Interviewer: The target is the fimbrial adapter PapK from Enterobacterales: MNIKRNMSFAFGLWFLGATAAFSANVEFDGTLIEDACDVYPGDESIELDFGTIVDKYLYLNTQTNSQPFTIRLINCDLALGHEVKVTFMGAESLALPGLLALDAGSQATGVAVGIESISGTAIKINSGSYTQGLYTGNNNDLRFQAYVKAEPVALQNKSIVLGSWAASATFKLDYE

The starting minibinder is: MKLEFDGKLYEPDDPGLPEEYVKKLEEEGYDIVMLFKVSDNIIDVEVYDKKEKKFRKFRFDLDL

The two are predicted to dock like this:
């Protein structure tokens, strides 16, 4: 009696059912959204060191000269976007609207950090942006600069507090 | 992605520029902006040149 023939037929039928079950996977139904560029390795986390700022200079001139920093964009594909918008986000200074407040762990007080384009156009924390056209390839540097500015009350009362300081932001790139 | 600004805020001679260097720069018409310690004996100093109305950078070997 050929019982083995019936098992071969049933084996073939359940394989067809199993393959159909995987064709409707919802987690692969969406479109993969890709950025037009990659960020150069290491530029996802940028540190800009101001050394030791001299308090006397802030009392005389209100703010430092600007220090440059760059976000390097590579492997840019204009089929995925022609333009990048940069937004800087963080704790906004109450005393200097649009500037970045120092981190709460800072010893120093009475100053904030301003961000601007390399040409000197202000970029407000949270509400401001910077936009730049893209080129195919690896030649898409986003150039900025930052400065430290004394708060008006700290200047008036000569109440800048000395010590170490840090100010943290995040940046976001949106491609169009 | 992360961006961190950091530094110190001090008087120019407190973190390591000797007072005679501070006095000399000020006598020559410079306002001292920032100090960068390059090594134990080398300090870079950014200044504002009030006469020429531009920023300049000096490197001092303190030899101390």
């Amino acid at each position: 009696m050929n019982i083995k023939r019936n098992m071969s037929f049933a084996f073939g039928l359940w394989f067809l059912g199993a393959t159909a079950a995987f064709s409707a996977n919802v987690e692969f139904d969406g479109t993969l959204i890709e950025d037009a560029c990659d960020v150069y390795p290491g530029d996802e986390s940028i540190e800009l060191d101001f050394g030791t700022i001299v308090d006397k200079y802030l009392y005389l001139n209100t703010q430092t000269n600007s220090q440059p920093f760059t976000i390097r964009l590579i492997n840019c594909d204009l089929a995925l976007g022609h333009e990048v918008k940069v937004t800087f986000m963080g704790a906004e200074s109450l005393a200097l609207p649009g500037l970045l407040a120092l981190d709460a762990g800072s010893q120093a007080t009475g100053v904030a950090v301003g961000i601007e384009s390399i040409s000197g156009t202000a970029i407000k924390i949270n509400s401001g942006s910077y936009t730049q056209g893209l080129y195919t390839g690896n030649n898409n540097d986003l150039r900025f600069q930052a400065y430290v500015k004394a708060e008006p009350v700290a200047l008036q009362n000569k109440s800048i507090v000395l010590g170490s300081w840090a100010a943290s932001a995040t940046f976001k790139l949106d491609y169009e | 992605m992360k961006l961190e600004f950091d530094g110190k805020l001090y008087e120019p001679d407190d973190p390591g520029l000797p007072e005679e260097y501070v006095k000399k720069l000020e006598e020559e018409g410079y306002d001292i902006v920032m100090l960068f310690k390059v090594s134990d004996n080398i300090i870079d100093v950014e200044v504002y040149d009030k006469k020429e109305k531009k920023f300049r950078k000096f490197r001092f070997d303190l030899d101390l």

Designer: Every structure and change in binding described here is predicted, not measured.

Interviewer: Take phenylalanine in place of the binder's Lys8, which lies against target Thr52, and leucine in place of Glu11, near the like charge of target Asp55. Is this variant a weaker or stronger partner?

Designer: Weaker, the prediction says. Phe8 adds contact with target Ser164 and Leu11 meets target Gly163, but binder Tyr10 slips off target Thr52, which may outweigh those gains.

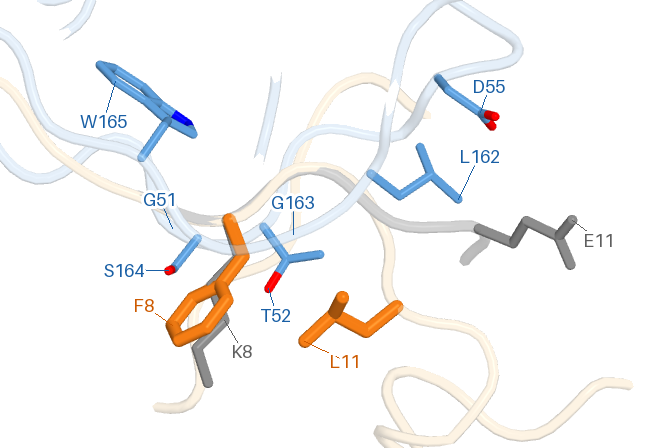
Phenylalanine in place of Lys8 and leucine in place of Glu11 near target Thr52 and Gly163, with old side chains gray, new ones orange and target residues blue. Each close-up shows one of several predicted models, with close polar atoms joined by dashes; the text goes by what most predictions agree on, which may be fewer bonds.

Interviewer: Alanine goes in place of Gly7, whose backbone bonds to target Trp165, and aspartate in place of Glu11, near target Asp55. Better, worse or a tie?

Designer: Far worse, as modelled. Ala7 touches target Phe50 and Trp165, Asp11 only grazes target Leu162, and binder Phe5 loses target Phe69. The added methyl may disturb the strand's seating, though either substitution could be responsible.

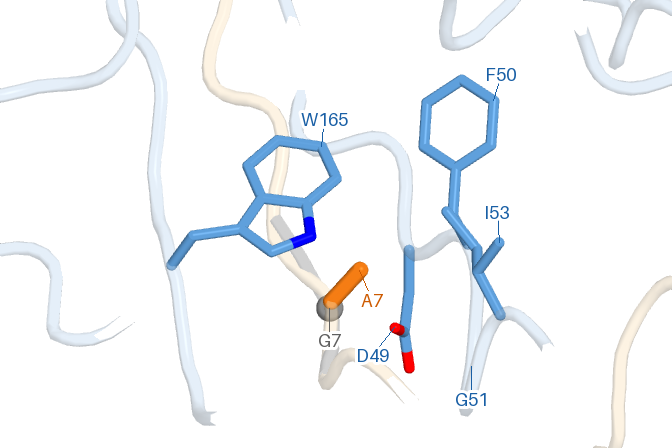
Alanine in place of Gly7, near target Phe50 and Trp165.

Interviewer: Now phenylalanine in place of Leu3, isoleucine in place of Asp6, tryptophan in place of Glu26 and serine in place of Phe55. On the target, the originals respectively meet a hydrophobic pocket, Glu47, Lys56 and Asn65. A stronger binder or a weaker one?

Designer: A far weaker one, by prediction. No reliable binding arrangement emerges, so contacts cannot identify the cause.

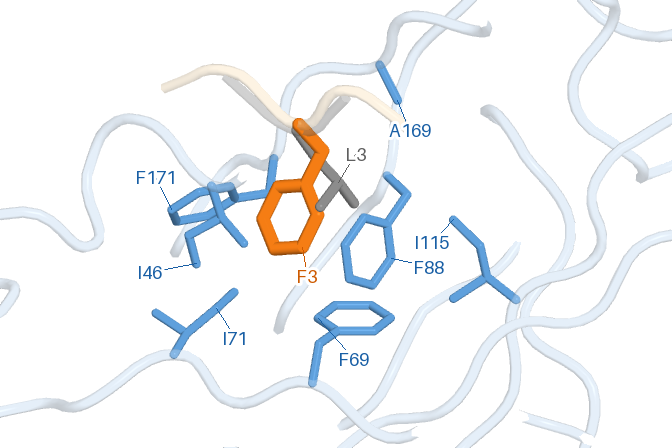
Phenylalanine in place of Leu3, near target Ile46, Phe69 and Phe88.

Interviewer: Consider glutamate in place of Lys8, beside target Thr52, and serine in place of Met34, which rests against target Phe50, Ile53, Thr64 and Gln67. Does that weaken or strengthen the association?

Designer: It greatly weakens the computed association. Glu8 keeps the backbone bonds, but Ser34 only brushes the target. Serine is probably too short to cover that patch.

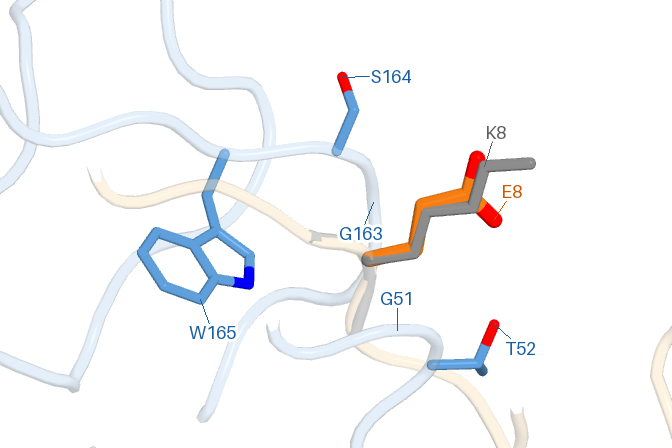
Glutamate in place of Lys8, near target Thr52 and Ser164.

Interviewer: Any benefit from valine in place of Ile32, which touches target Val54, with leucine in place of Phe55, which touches target Asn65?

Designer: None; the pair is a large predicted liability. Both side chains shrink, but the binder cannot be placed with confidence, leaving the reason unclear.

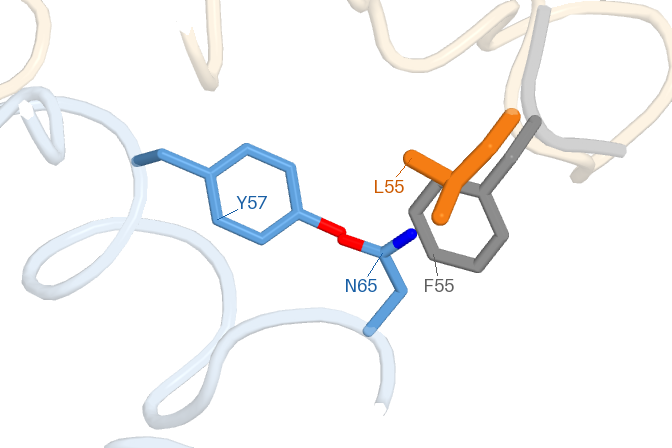
Leucine in place of Phe55, near target Tyr57 and Asn65, with the variant laid onto the parent's pose.

Interviewer: Next is tyrosine in place of Leu9, nestled among target Ile53, Leu58 and Val111, and arginine in place of Glu46, which hydrogen-bonds to target Asn65 and Gln67. Weaker or stronger?

Designer: Much weaker in the model. Tyr9 still occupies the pocket, but Arg46 loses those hydrogen bonds, and binder Tyr10 loses its backbone bond to target Asp55. The bulky ring may pry the strand's end loose.

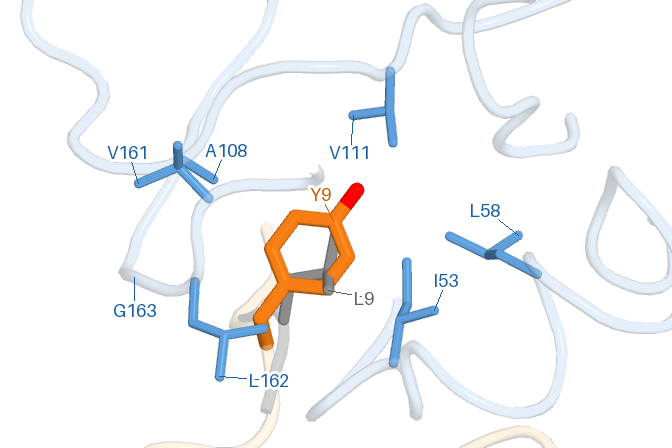
Tyrosine in place of Leu9, near target Ile53, Leu58 and Val111.

Interviewer: How would you tag serine in place of Lys8, against target Thr52, plus arginine in place of Glu11, near target Asp55?

Designer: Roughly a predicted tie, so the parent sequence stays. Ser8 hydrogen-bonds to target Thr52, while Arg11 scarcely reaches target Asp55. Lysine seems dispensable here.

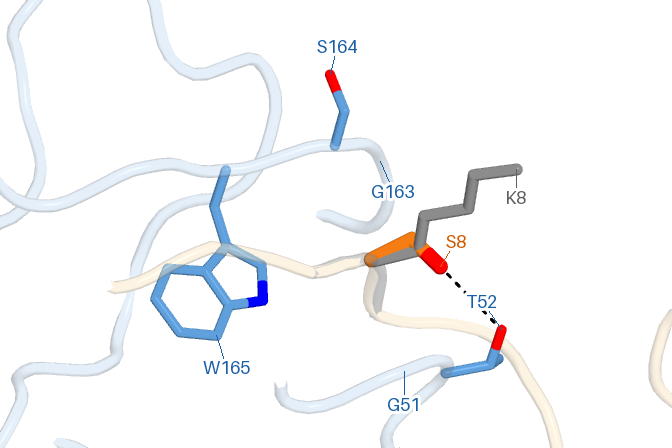
Serine in place of Lys8, near target Gly51 and Thr52.

Interviewer: Suppose tyrosine in place of the pocket-filling Leu9 comes with tryptophan in place of Phe55, beside target Asn65. A stronger binder or a weaker one?

Designer: A much weaker one is expected. Trp55 retains its contact, but the binder shifts and Tyr9 has no stable partner. That again suggests the pocket accommodates tyrosine poorly.

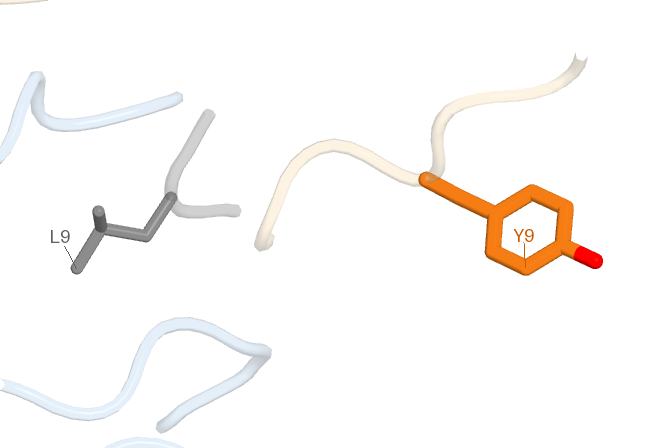
Tyrosine in place of Leu9, with the old binder laid onto the new pose and no target residue close enough to draw.

Interviewer: Proline goes in place of Tyr10, whose backbone pairs with target Ile53 and Asp55, and glutamine in place of Glu26, which forms a salt bridge with target Lys56. What happens to the association?

Designer: It is predicted to weaken sharply, with no dependable structure to inspect. Proline lacks the amide hydrogen used in strand pairing, and glutamine lacks the charge, so both are plausible causes.

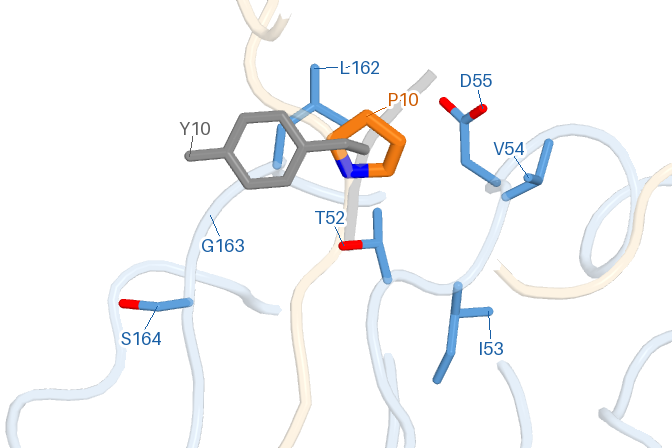
Proline in place of Tyr10, near target Ile53 and Asp55.

Interviewer: Any gain from leucine in place of Gly7, backbone-bonded to target Trp165, and phenylalanine in place of Leu9, in the pocket by target Val111?

Designer: None; predicted binding suffers badly. Leu7 reaches target Phe50, Val113 and Trp165, but Phe9 loses target Val111 and the backbone bond to target Gly163. Binder Phe5 also loses target Trp165, suggesting crowding along the groove.

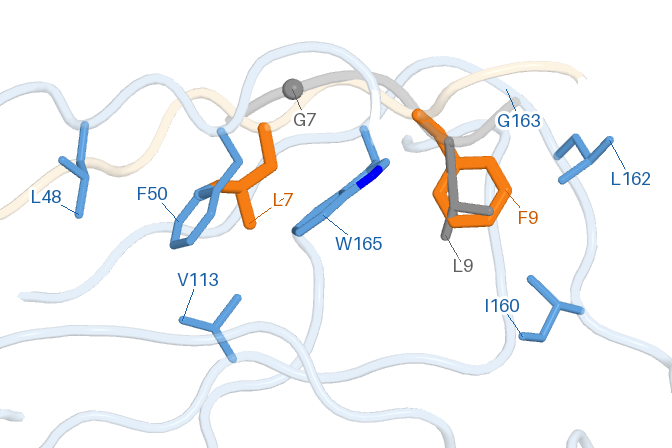
Leucine in place of Gly7 and phenylalanine in place of Leu9, near target Phe50, Ile160 and Trp165.

Interviewer: Take aspartate in place of Glu4, backbone-paired with target Ile46 and Leu48, and tyrosine in place of Phe55, against target Asn65. A weaker or stronger partner?

Designer: Weaker, as computed. Asp4 gains a hydrogen bond to target Ser168, and Tyr55 to target Tyr57, so the contacts don't explain the decline.

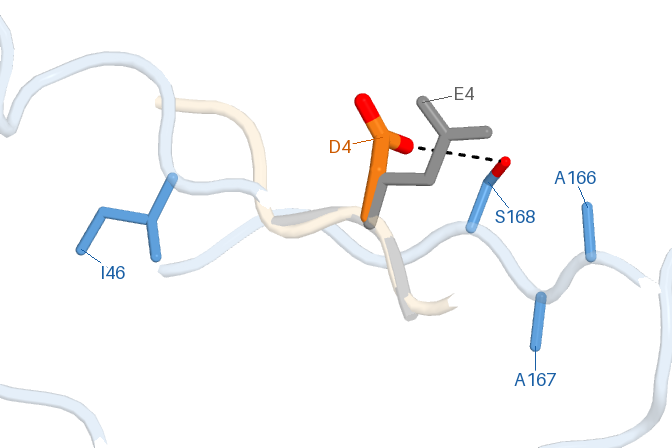
Aspartate in place of Glu4, near target Ile46 and Ser168.

Interviewer: Now lysine in place of Asp6, close to the target's acidic Glu47 and Asp49, and alanine in place of Val33, which touches target Tyr57 and Thr64. Better, worse or a tie?

Designer: Better, by prediction, and this becomes the parent sequence. Lys6 forms a salt bridge with target Glu47, while Ala33 keeps target Tyr57 but loses Thr64. Turning repulsion into attraction is a likely contributor, although the substitutions come together.

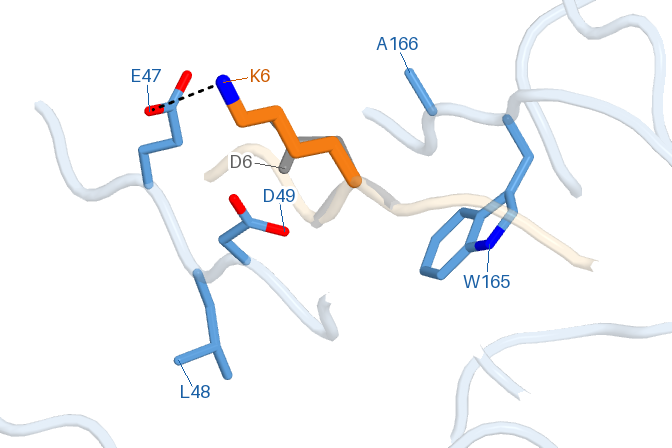
Lysine in place of Asp6, near target Glu47 and Asp49.

Interviewer: Isoleucine goes in place of Leu9, in its hydrophobic pocket, and arginine in place of Met34, against target Ile53, Thr64 and Gln67. A stronger binder or a weaker one?

Designer: A stronger one in the model, and both substitutions carry forward. Ile9 trades target Ile53 and Leu58 for Trp165. Arg34 lies along target Phe50 and Ile53, hydrogen-bonding to the Phe50 backbone and target Gln67. The pair may work by keeping an aliphatic pocket residue while adding polar anchors.

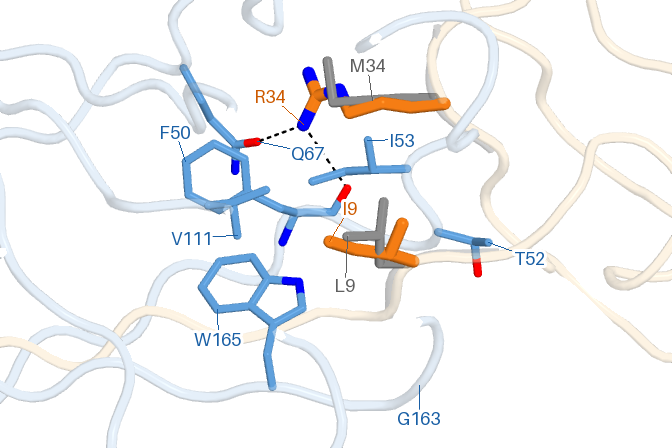
Isoleucine in place of Leu9 and arginine in place of Met34, near target Phe50, Gln67 and Trp165.

Interviewer: Consider leucine in place of Gly7, bonded to target Trp165, with arginine in place of Lys8, touching target Thr52 and Ser164. Does that weaken or strengthen the association?

Designer: It weakens the modelled association, even though Arg8 gains a salt bridge with target Asp49. Leu7 presses against target Trp165, and binder Phe5 again loses that contact, so they may compete for room.

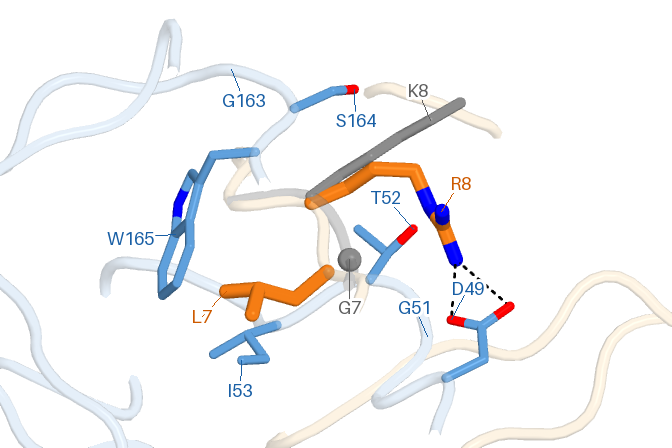
Leucine in place of Gly7 and arginine in place of Lys8, near target Asp49 and Trp165.

Interviewer: Any benefit from aspartate in place of Lys6, salt-bridged to target Glu47, and valine in place of Ala33, beside target Tyr57?

Designer: None; this reversal carries a large predicted cost. Val33 regains target Thr64, but the salt bridge disappears and binder Arg34 loses target Ile53 and Gln67. That supports the Lys6 and Ala33 pair without separating their effects.

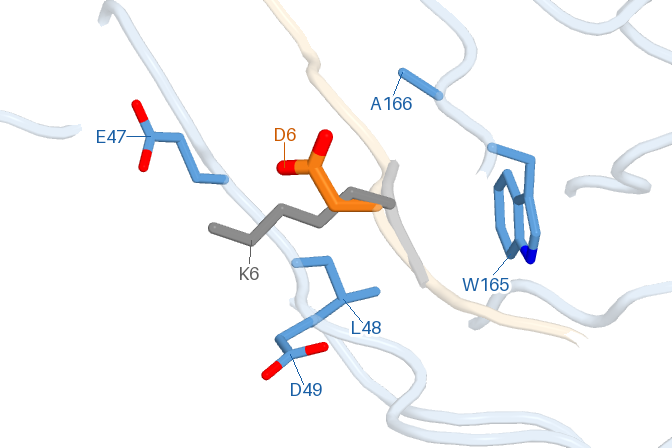
Aspartate in place of Lys6, near target Glu47 and Asp49.

Interviewer: Take leucine in place of Tyr10, isoleucine in place of both Pro15 and Leu35, and leucine in place of Arg56. Tyr10 touches target Thr52 and Gly163, Pro15 touches that same threonine, Leu35 bonds to its backbone, and Arg56 has no lasting target contact. Weaker or stronger?

Designer: Stronger, the prediction says, and all four are kept. Leu10 and Ile35 preserve the backbone bonds, Ile15 meets target Val54, and Leu56 stays out of the interface. Binder Glu11 also no longer sits near target Asp55. New hydrophobic contact and less repulsion may help, but no substitution can be credited alone.

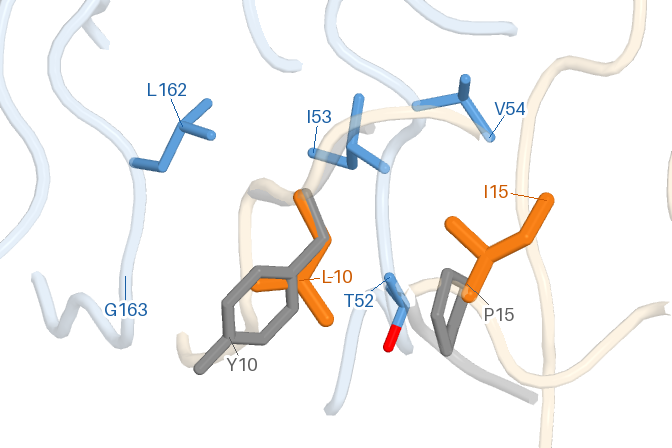
Leucine in place of Tyr10 and isoleucine in place of Pro15, near target Thr52 and Val54.

Interviewer: Which design is best overall?

Designer: That variant, with a confidently modelled interface and far better predicted binding than the start: MKLEFKGKILEPDDIGLPEEYVKKLEEEGYDIARIFKVSDNIIDVEVYDKKEKKFLKFRFDLDL

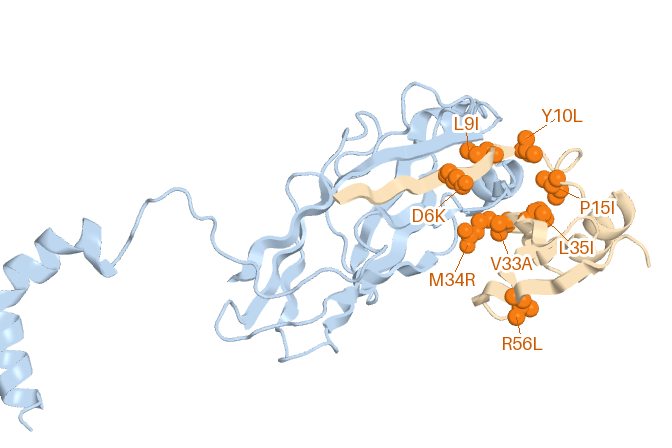
The whole final complex, target pale blue and binder pale orange, with side chains that differ from the start as orange spheres.

Interviewer: What does this target want from a binder?

Designer: The predictions favor a first strand that pairs its backbone with target strands on both sides and fills the groove between them with hydrophobic side chains: binder Met1, Leu3, Phe5 and Ile9. They favor glycine at binder position 7, and lysine at 6, facing the target's acidic Glu47 and Asp49, together with alanine at 33.

On the binder's second strand, positions 33 and 35 supply backbone bonds, while 34 seems to suit a long side chain with a hydrogen-bonding tip. The best design also sets Ile15 against target Val54, Glu26 against target Lys56, and Phe55 against target Tyr57 and Asn65.

The predictions disfavor variants with alanine or leucine at binder position 7, aromatic rings at 9, proline at 10, aspartate at 6, serine at 34 or a replacement for Phe55. Each of those comes with other substitutions, so the individual lessons remain inferences.